Interviewer: Which surface of the target does this binder cover?

Designer: Mostly a helix near the end of the target chain, where positively charged side chains sit among hydrophobic ones. The target is a transglycosylase SLT domain-containing protein from Enterobacteriaceae, and the binder is a 66-residue minibinder with two helices. Every structure is computed, and every effect comes from comparing predicted interfaces, not from measurement.

Interviewer: The target sequence is: MPAITPEIQTCVQAAAHRYNLPVKLILAVIKAEGGKNGLVKHNKNGSVDLGIMQINSIHLGTLKKFGISYNDILFRTCTNIEVGTWILRRQFSDVTDYRDSEQWWRAVGNYHSHTPRHNLAYQKKVWLHLSILQE

The starting binder is: MTKKEKFLELVKELLKILLSLLEVIRKLVNEDGEMTEEEAEEEEAEYFALFLKAVTKKYKKFKKEQ

A model of the two together, with the target as the first chain:
Amino acid sequence: MPAITPEIQTCVQAAAHRYNLPVKLILAVIKAEGGKNGLVKHNKNGSVDLGIMQINSIHLGTLKKFGISYNDILFRTCTNIEVGTWILRRQFSDVTDYRDSEQWWRAVGNYHSHTPRHNLAYQKKVWLHLSILQE
Amino acid sequence: MTKKEKFLELVKELLKILLSLLEVIRKLVNEDGEMTEEEAEEEEAEYFALFLKAVTKKYKKFKKEQ
Repeated sequence: MPAITPEIQTCVQAAAHRYNLPVKLILAVIKAEGGKNGLVKHNKNGSVDLGIMQINSIHLGTLKKFGISYNDILFRTCTNIEVGTWILRRQFSDVTDYRDSEQWWRAVGNYHSHTPRHNLAYQKKVWLHLSILQE
Repeated sequence: MTKKEKFLELVKELLKILLSLLEVIRKLVNEDGEMTEEEAEEEEAEYFALFLKAVTKKYKKFKKEQ
């Protein structure tokens, strides 16, 4: 499991503020993904997951429009975390009641998969990491 | 509720989450064919390690507060 470095902590704090997400949630997602700068993980559908937050290559077209390159995502710590946090924030766009834990956690699971059973497994993985991070 | 009872309830909740996750992983292998047995064994080992880490952290906090 890659360690949370001071650099990662700093990047996460900035992304959490910008996208209005809890710092510990973003850290738990990073731990659940197990990514690191330079990591390319190949998916069955031909796409790849990139870097610290394992950002899927399906997003590269949109990111290019904002001046963010493949190498930026793969190697630049804060760029990866900011983009990953933006993607995570977007999963909450359909949540109608943030007090409904089922909706909230399904949104978290959608970072990984919209397929129900994969989503559910991811929710629980993130929950375990979150429980370790909390006192 | 006593601090001991609170700690034991936290451990029970963590165990419930672990067992639920293991069940989902087994369904991904056995019902969906979405995960190989080798992949499932690796995931299960990781989840057991995470569970143990979480319990250890809660136990250390419980002992510190005694």

Say what S to E at position 20, E to D at 34 and K to R at 64 do to the interaction.

Designer: They are predicted to tighten it, and this design becomes the incumbent, the one to build on and beat. E20 replaces a hydrogen bond to the target's K124 with a salt bridge. Position 34 goes from resting against the target's H118 to hydrogen bonding with it, and R64 newly grazes the target's E135. The charge pairing plausibly helps, but no mutation is isolated.

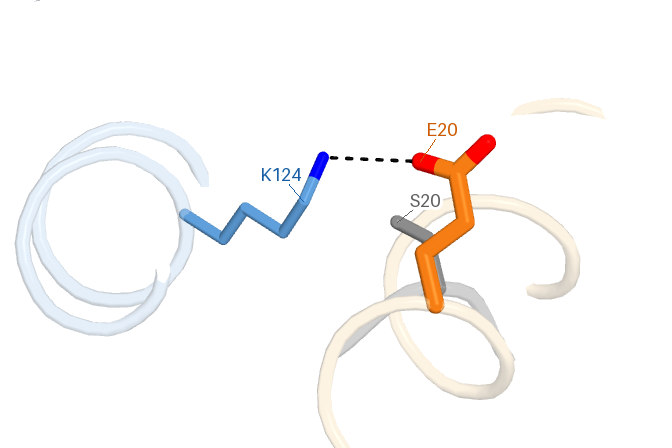
S to E at position 20 beside the target's K124, with the old side chain gray, the new one orange and the target blue. Dashes in these pictures mark polar contacts in a single prediction; the text counts only contacts that most of the models share.

Interviewer: So if I introduce L to M at position 21, K to L at 27 and E to D at 39, does binding go down?

Designer: Yes, predicted binding drops sharply. In the incumbent, L21 lies against the target's A121 and K124, K27 against its R117, and E39 brushes its K44. The variant cannot be placed reliably, so there are no new contacts to explain the loss.

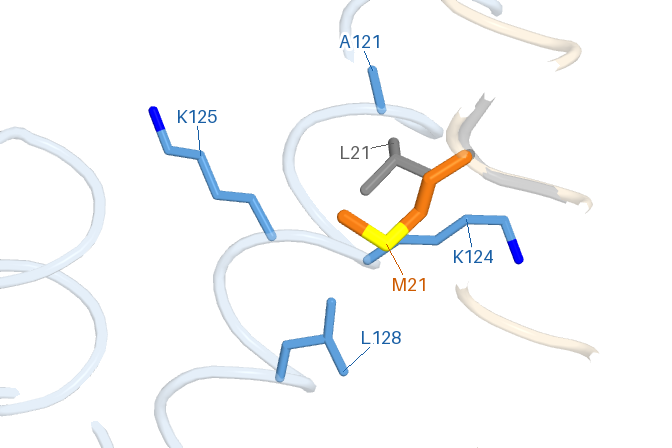
L to M at position 21, with the target's A121, K124, K125 and L128.

Interviewer: Does E to D at position 39, with K to F at 57, cost us anything?

Designer: Yes, much of the predicted binding, and the pose becomes uncertain. K57 hydrogen bonds to the backbone of the target's I132, which a phenylalanine side chain cannot do. That may matter, though D39 remains a suspect too.

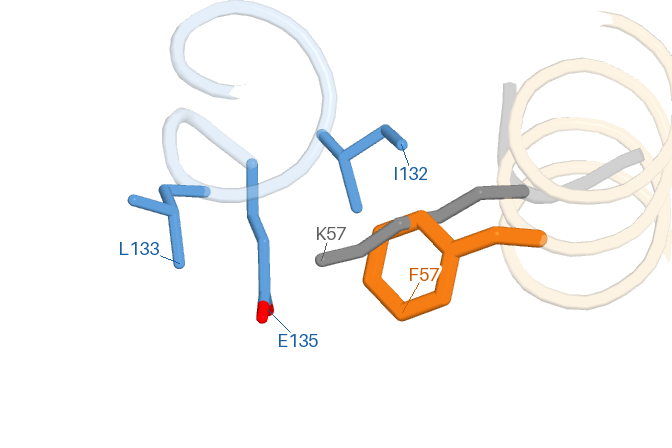
K to F at position 57, with the target's I132, L133 and E135.

Interviewer: If the binder carried V to Q at position 24 and K to N at 58, would binding get stronger?

Designer: No, it is expected to weaken greatly, with no dependable pose. Glutamine puts a polar group where valine meets the target's R117, L120 and A121. Asparagine may be too short for lysine's hydrogen bonds to the target backbone at S131 and Q134.

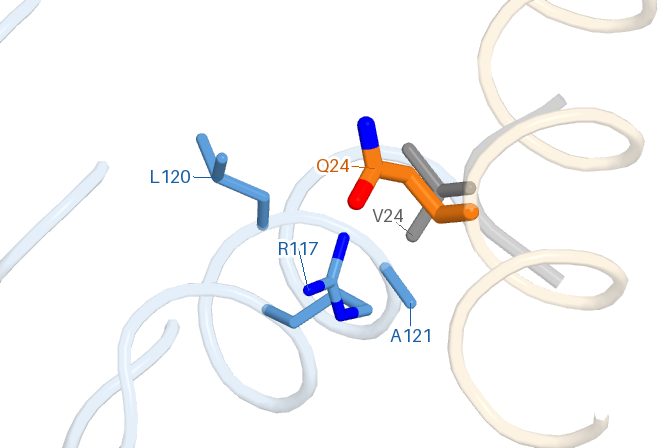
V to Q at position 24, with the target's R117, L120 and A121.

Interviewer: What do L to N at position 21 and K to F at 58 do to the interaction?

Designer: They loosen it severely in the prediction, leaving the placement unresolved. Asparagine probably suits the hydrophobic contact with the target's A121 and the stem of its K124 poorly, while phenylalanine cannot donate K58's hydrogen bonds. Either could be responsible.

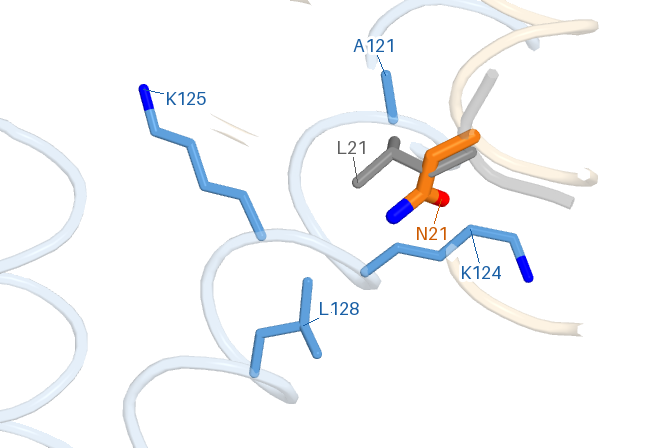
L to N at position 21, with the target's A121, K124, K125 and L128.

Interviewer: If I introduce Y to Q at position 47, does binding go down?

Designer: Yes, modelled binding drops. Tyrosine lies against the target's K125, whereas glutamine only skims that residue and L128. The salt bridge to K125 also passes from the binder's E46 to its E43. A broad ring seems to support the lysine's carbon chain better.

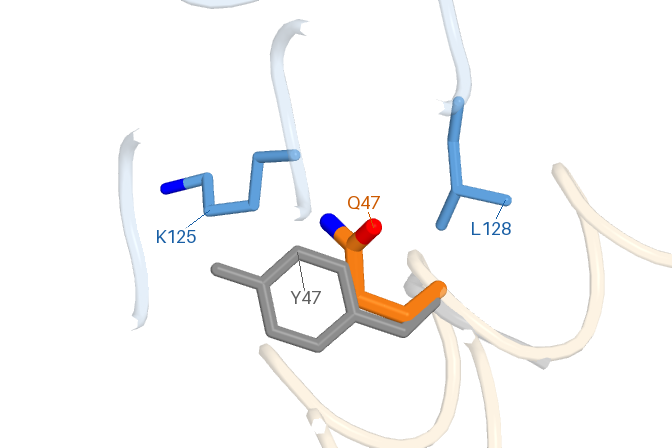
Y to Q at position 47, with the target's K125 and L128.

Interviewer: Do L to A at position 28, E to D at 31 and D to L at 32 cost us anything?

Designer: Yes, the predicted loss is large. A28 no longer reaches the target's R117 and H118, and positions 31 and 32 lose their salt bridges to R117, although L32 still touches it. The binder's D34 also lets go of H118. New backbone hydrogen bonds elsewhere apparently cannot compensate.

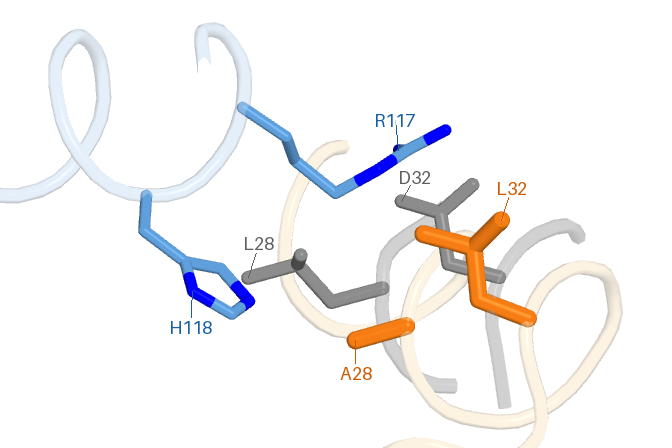
D to L at position 32 and L to A at 28, with the target's R117 and H118.

Interviewer: With L to K at position 28 alone, would binding get stronger?

Designer: No, computed binding weakens drastically, and no trustworthy pose emerges. Leucine sits against the target's R117 and H118, so lysine probably brings a repelling charge next to the arginine while giving up hydrophobic contact.

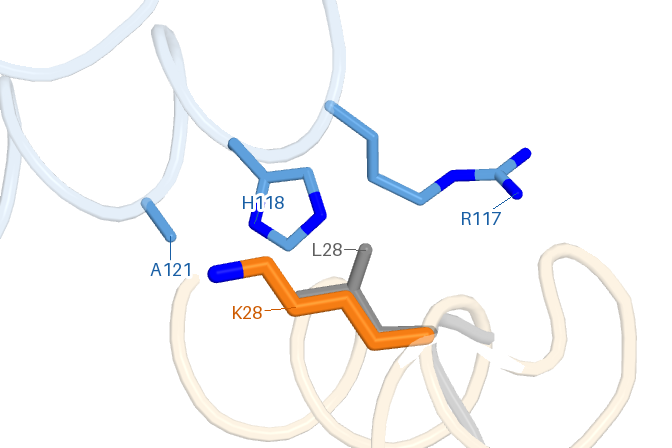
L to K at position 28, laid onto the incumbent's pose, with the target's R117, H118 and A121.

Interviewer: Say what V to I at position 24 and L to I at 28 do to the interaction.

Designer: They tighten it greatly in the prediction, giving a new incumbent. I24 keeps valine's contacts with the target's R117, L120 and A121 and also reaches its K124. I28 stays against the target's R117 and H118, and the binder's D34 gains a backbone hydrogen bond to the target's K44. A closer hydrophobic fit is the likely reason, with the credit belonging to the pair.

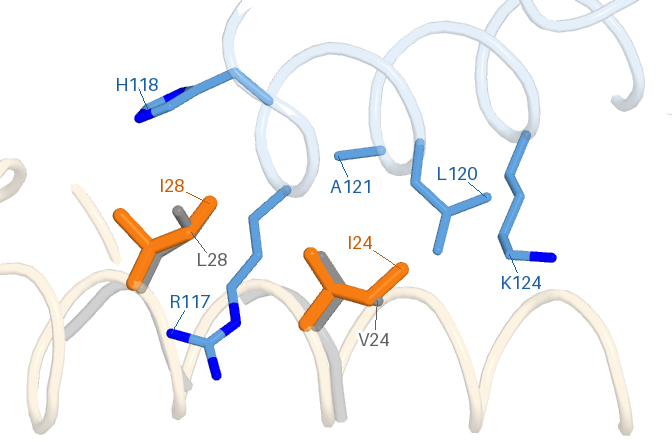
V to I at position 24 and L to I at 28, with the target's R117, H118, L120, A121 and K124.

Interviewer: So if I introduce D to E at position 32 and A to V at 54, does binding go down?

Designer: Yes, it is predicted to drop. E32 keeps the salt bridge to the target's R117, and V54 touches the target's L128 as well as I132. However, the binder's L50 loses I132, and its E13 loses the target's W127. Added bulk may disturb the surrounding fit.

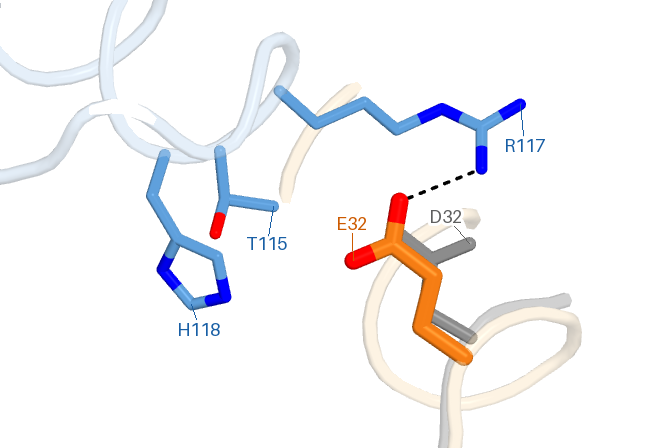
D to E at position 32, with the target's T115, R117 and H118.

Interviewer: Is there a cost to L to F at position 21, L to K at 50 and K to G at 61?

Designer: Yes, a heavy one in modelled binding. F21 adds contact with the target's K125, but K50 trades the target's hydrophobic L128 and I132 for its M1, and G61 loses the target's E135. The binder shifts, and salt bridges to the target's K44 and K125 disappear. No single mutation can be blamed.

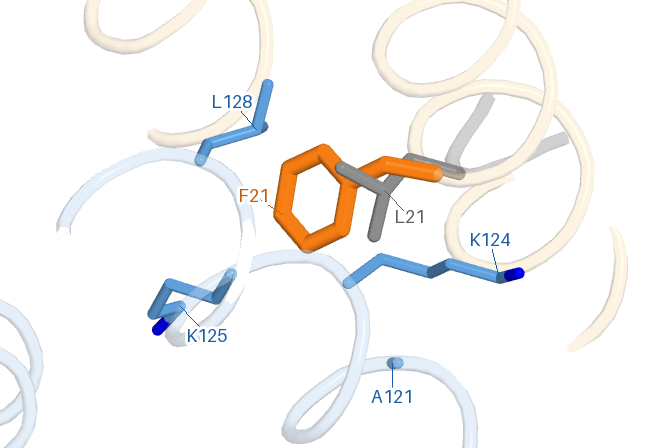
L to F at position 21, with the target's A121, K124, K125 and L128.

Interviewer: If the binder carried E to W at position 20, K to Y at 27 and K to I at 57, would binding strengthen?

Designer: No, it is expected to be far weaker, with no settled placement. The new side chains cannot reproduce the salt bridge to the target's K124 or the hydrogen bond to its I132 backbone, and tyrosine adds bulk beside its R117. Each could contribute.

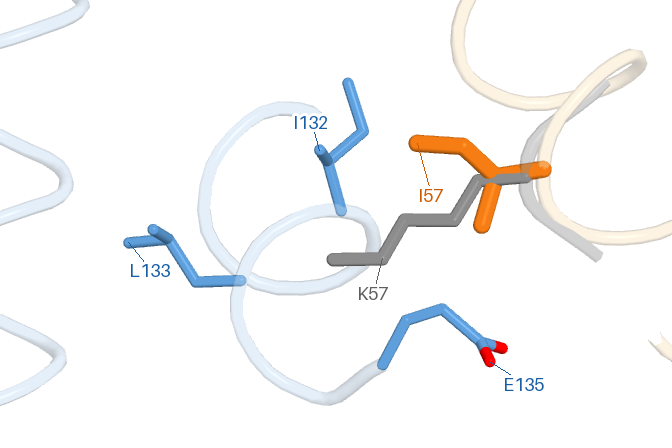
K to I at position 57, with the target's I132, L133 and E135.

Interviewer: What does I to T at position 17 do to the interaction?

Designer: It tightens the predicted interaction, and this design becomes the incumbent. Threonine meets the same target residues, K124, W127 and L128, while the binder's L50 loses L128 and its K57 loses the target's E135. A smaller branched side chain may fit more easily, but the contacts do not explain the gain.

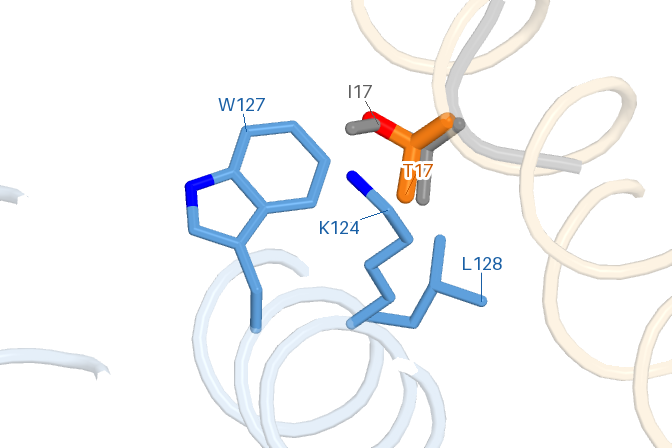
I to T at position 17, with the target's K124, W127 and L128.

Interviewer: If I introduce K to E at position 6, does binding go down?

Designer: No, predicted binding holds steady. Neither side chain makes lasting contact with the target, which probably explains why reversing the charge matters little. The incumbent keeps K6.

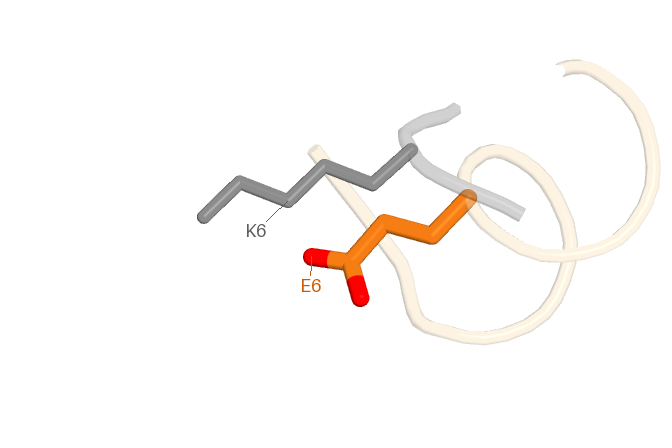
K to E at position 6, with no target residue close enough to draw.

Interviewer: Do E to Q at position 13 and K to E at 58 cost us anything?

Designer: Yes, computed binding falls. Q13 still rests on the target's W127, but E58 loses the hydrogen bonds to the target backbone at S131 and Q134, and neighbouring contacts rearrange. Glutamate cannot donate to backbone carbonyls, making it the likelier cause, though it is not isolated.

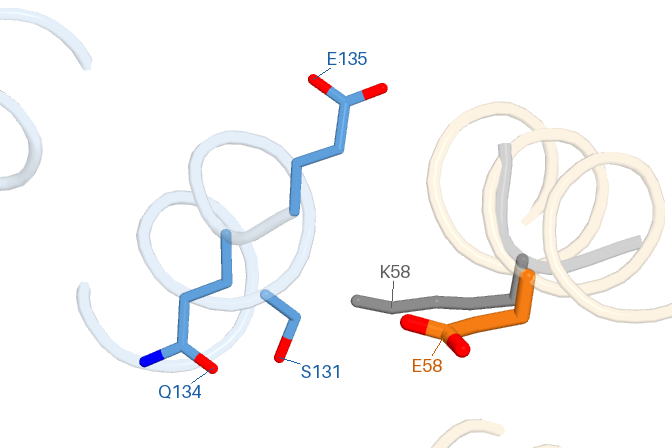
K to E at position 58, with the target's S131, Q134 and E135.

Interviewer: Would E to A at position 13 make binding stronger?

Designer: No, it is predicted to stay about the same, so the incumbent stands. Alanine only brushes the target's W127, suggesting that glutamate's fuller contact contributes little.

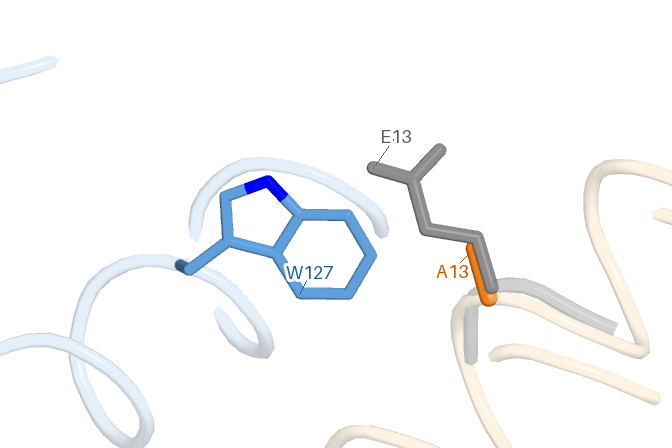
E to A at position 13, with the target's W127.

Interviewer: Say what K to L at position 27, E to M at 31 and D to L at 32 do to the interaction.

Designer: They loosen it greatly in the prediction, and no reliable complex forms. The original residues surround the target's R117, with the acids forming salt bridges. Hydrophobic replacements would leave that charge without those partners, a plausible cause.

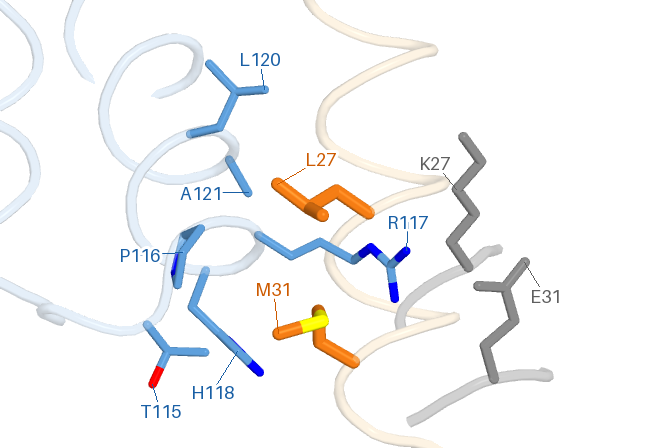
E to M at position 31 and K to L at 27, laid onto the incumbent's pose, with target residues including R117, H118 and L120.

Interviewer: So if I introduce I to L at position 24, does binding go down?

Designer: No, modelled binding holds. Leucine touches the same target residues, R117, L120, A121 and K124, so either shape seems to serve. The incumbent keeps I24.

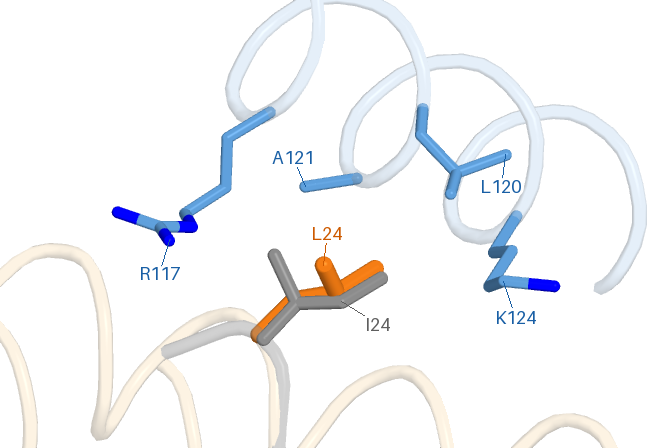
I to L at position 24, with the target's R117, L120, A121 and K124.

Interviewer: Which design is best overall?

Designer: The one carrying T17, E20, I24, I28, D34 and R64. Its interface is confidently modelled, and its predicted binding is far better than the starting design's. Its sequence is: MTKKEKFLELVKELLKTLLELLEIIRKIVNEDGDMTEEEAEEEEAEYFALFLKAVTKKYKKFKREQ

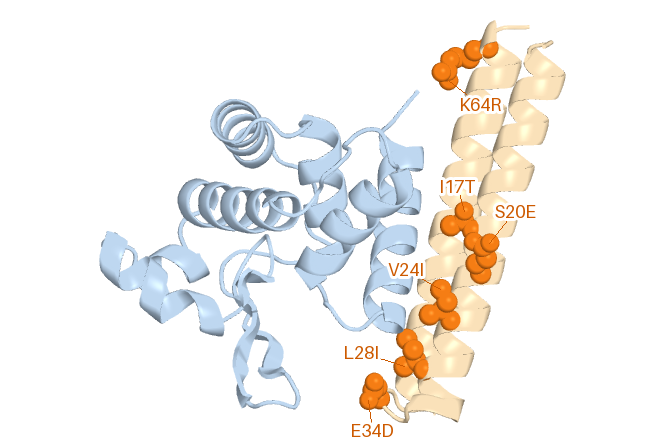
The final complex, with the target pale blue, the binder pale orange and the side chains that differ from the start as orange spheres.

Interviewer: What does this target want from a binder?

Designer: On the binder's first helix, the predictions favor threonine at 17 and aliphatic side chains along the target helix: leucine at 21, isoleucine or leucine at 24, and isoleucine at 28. The favored designs border these with acids, at 20 for the target's K124, at 31 and 32 for its R117, and at 34 for its H118. On the second helix, they keep tyrosine at 47 against the target's K125, leucine at 50, and lysines at 57 and 58 that donate hydrogen bonds to the target backbone. Positions 6 and 13 look tolerant.

The clearest things to avoid are lysine at 28 and glutamine at 47. The predictions also disfavor stripping the acids around the target's R117 or replacing the lysines at 57 and 58, though that evidence comes from combined mutations.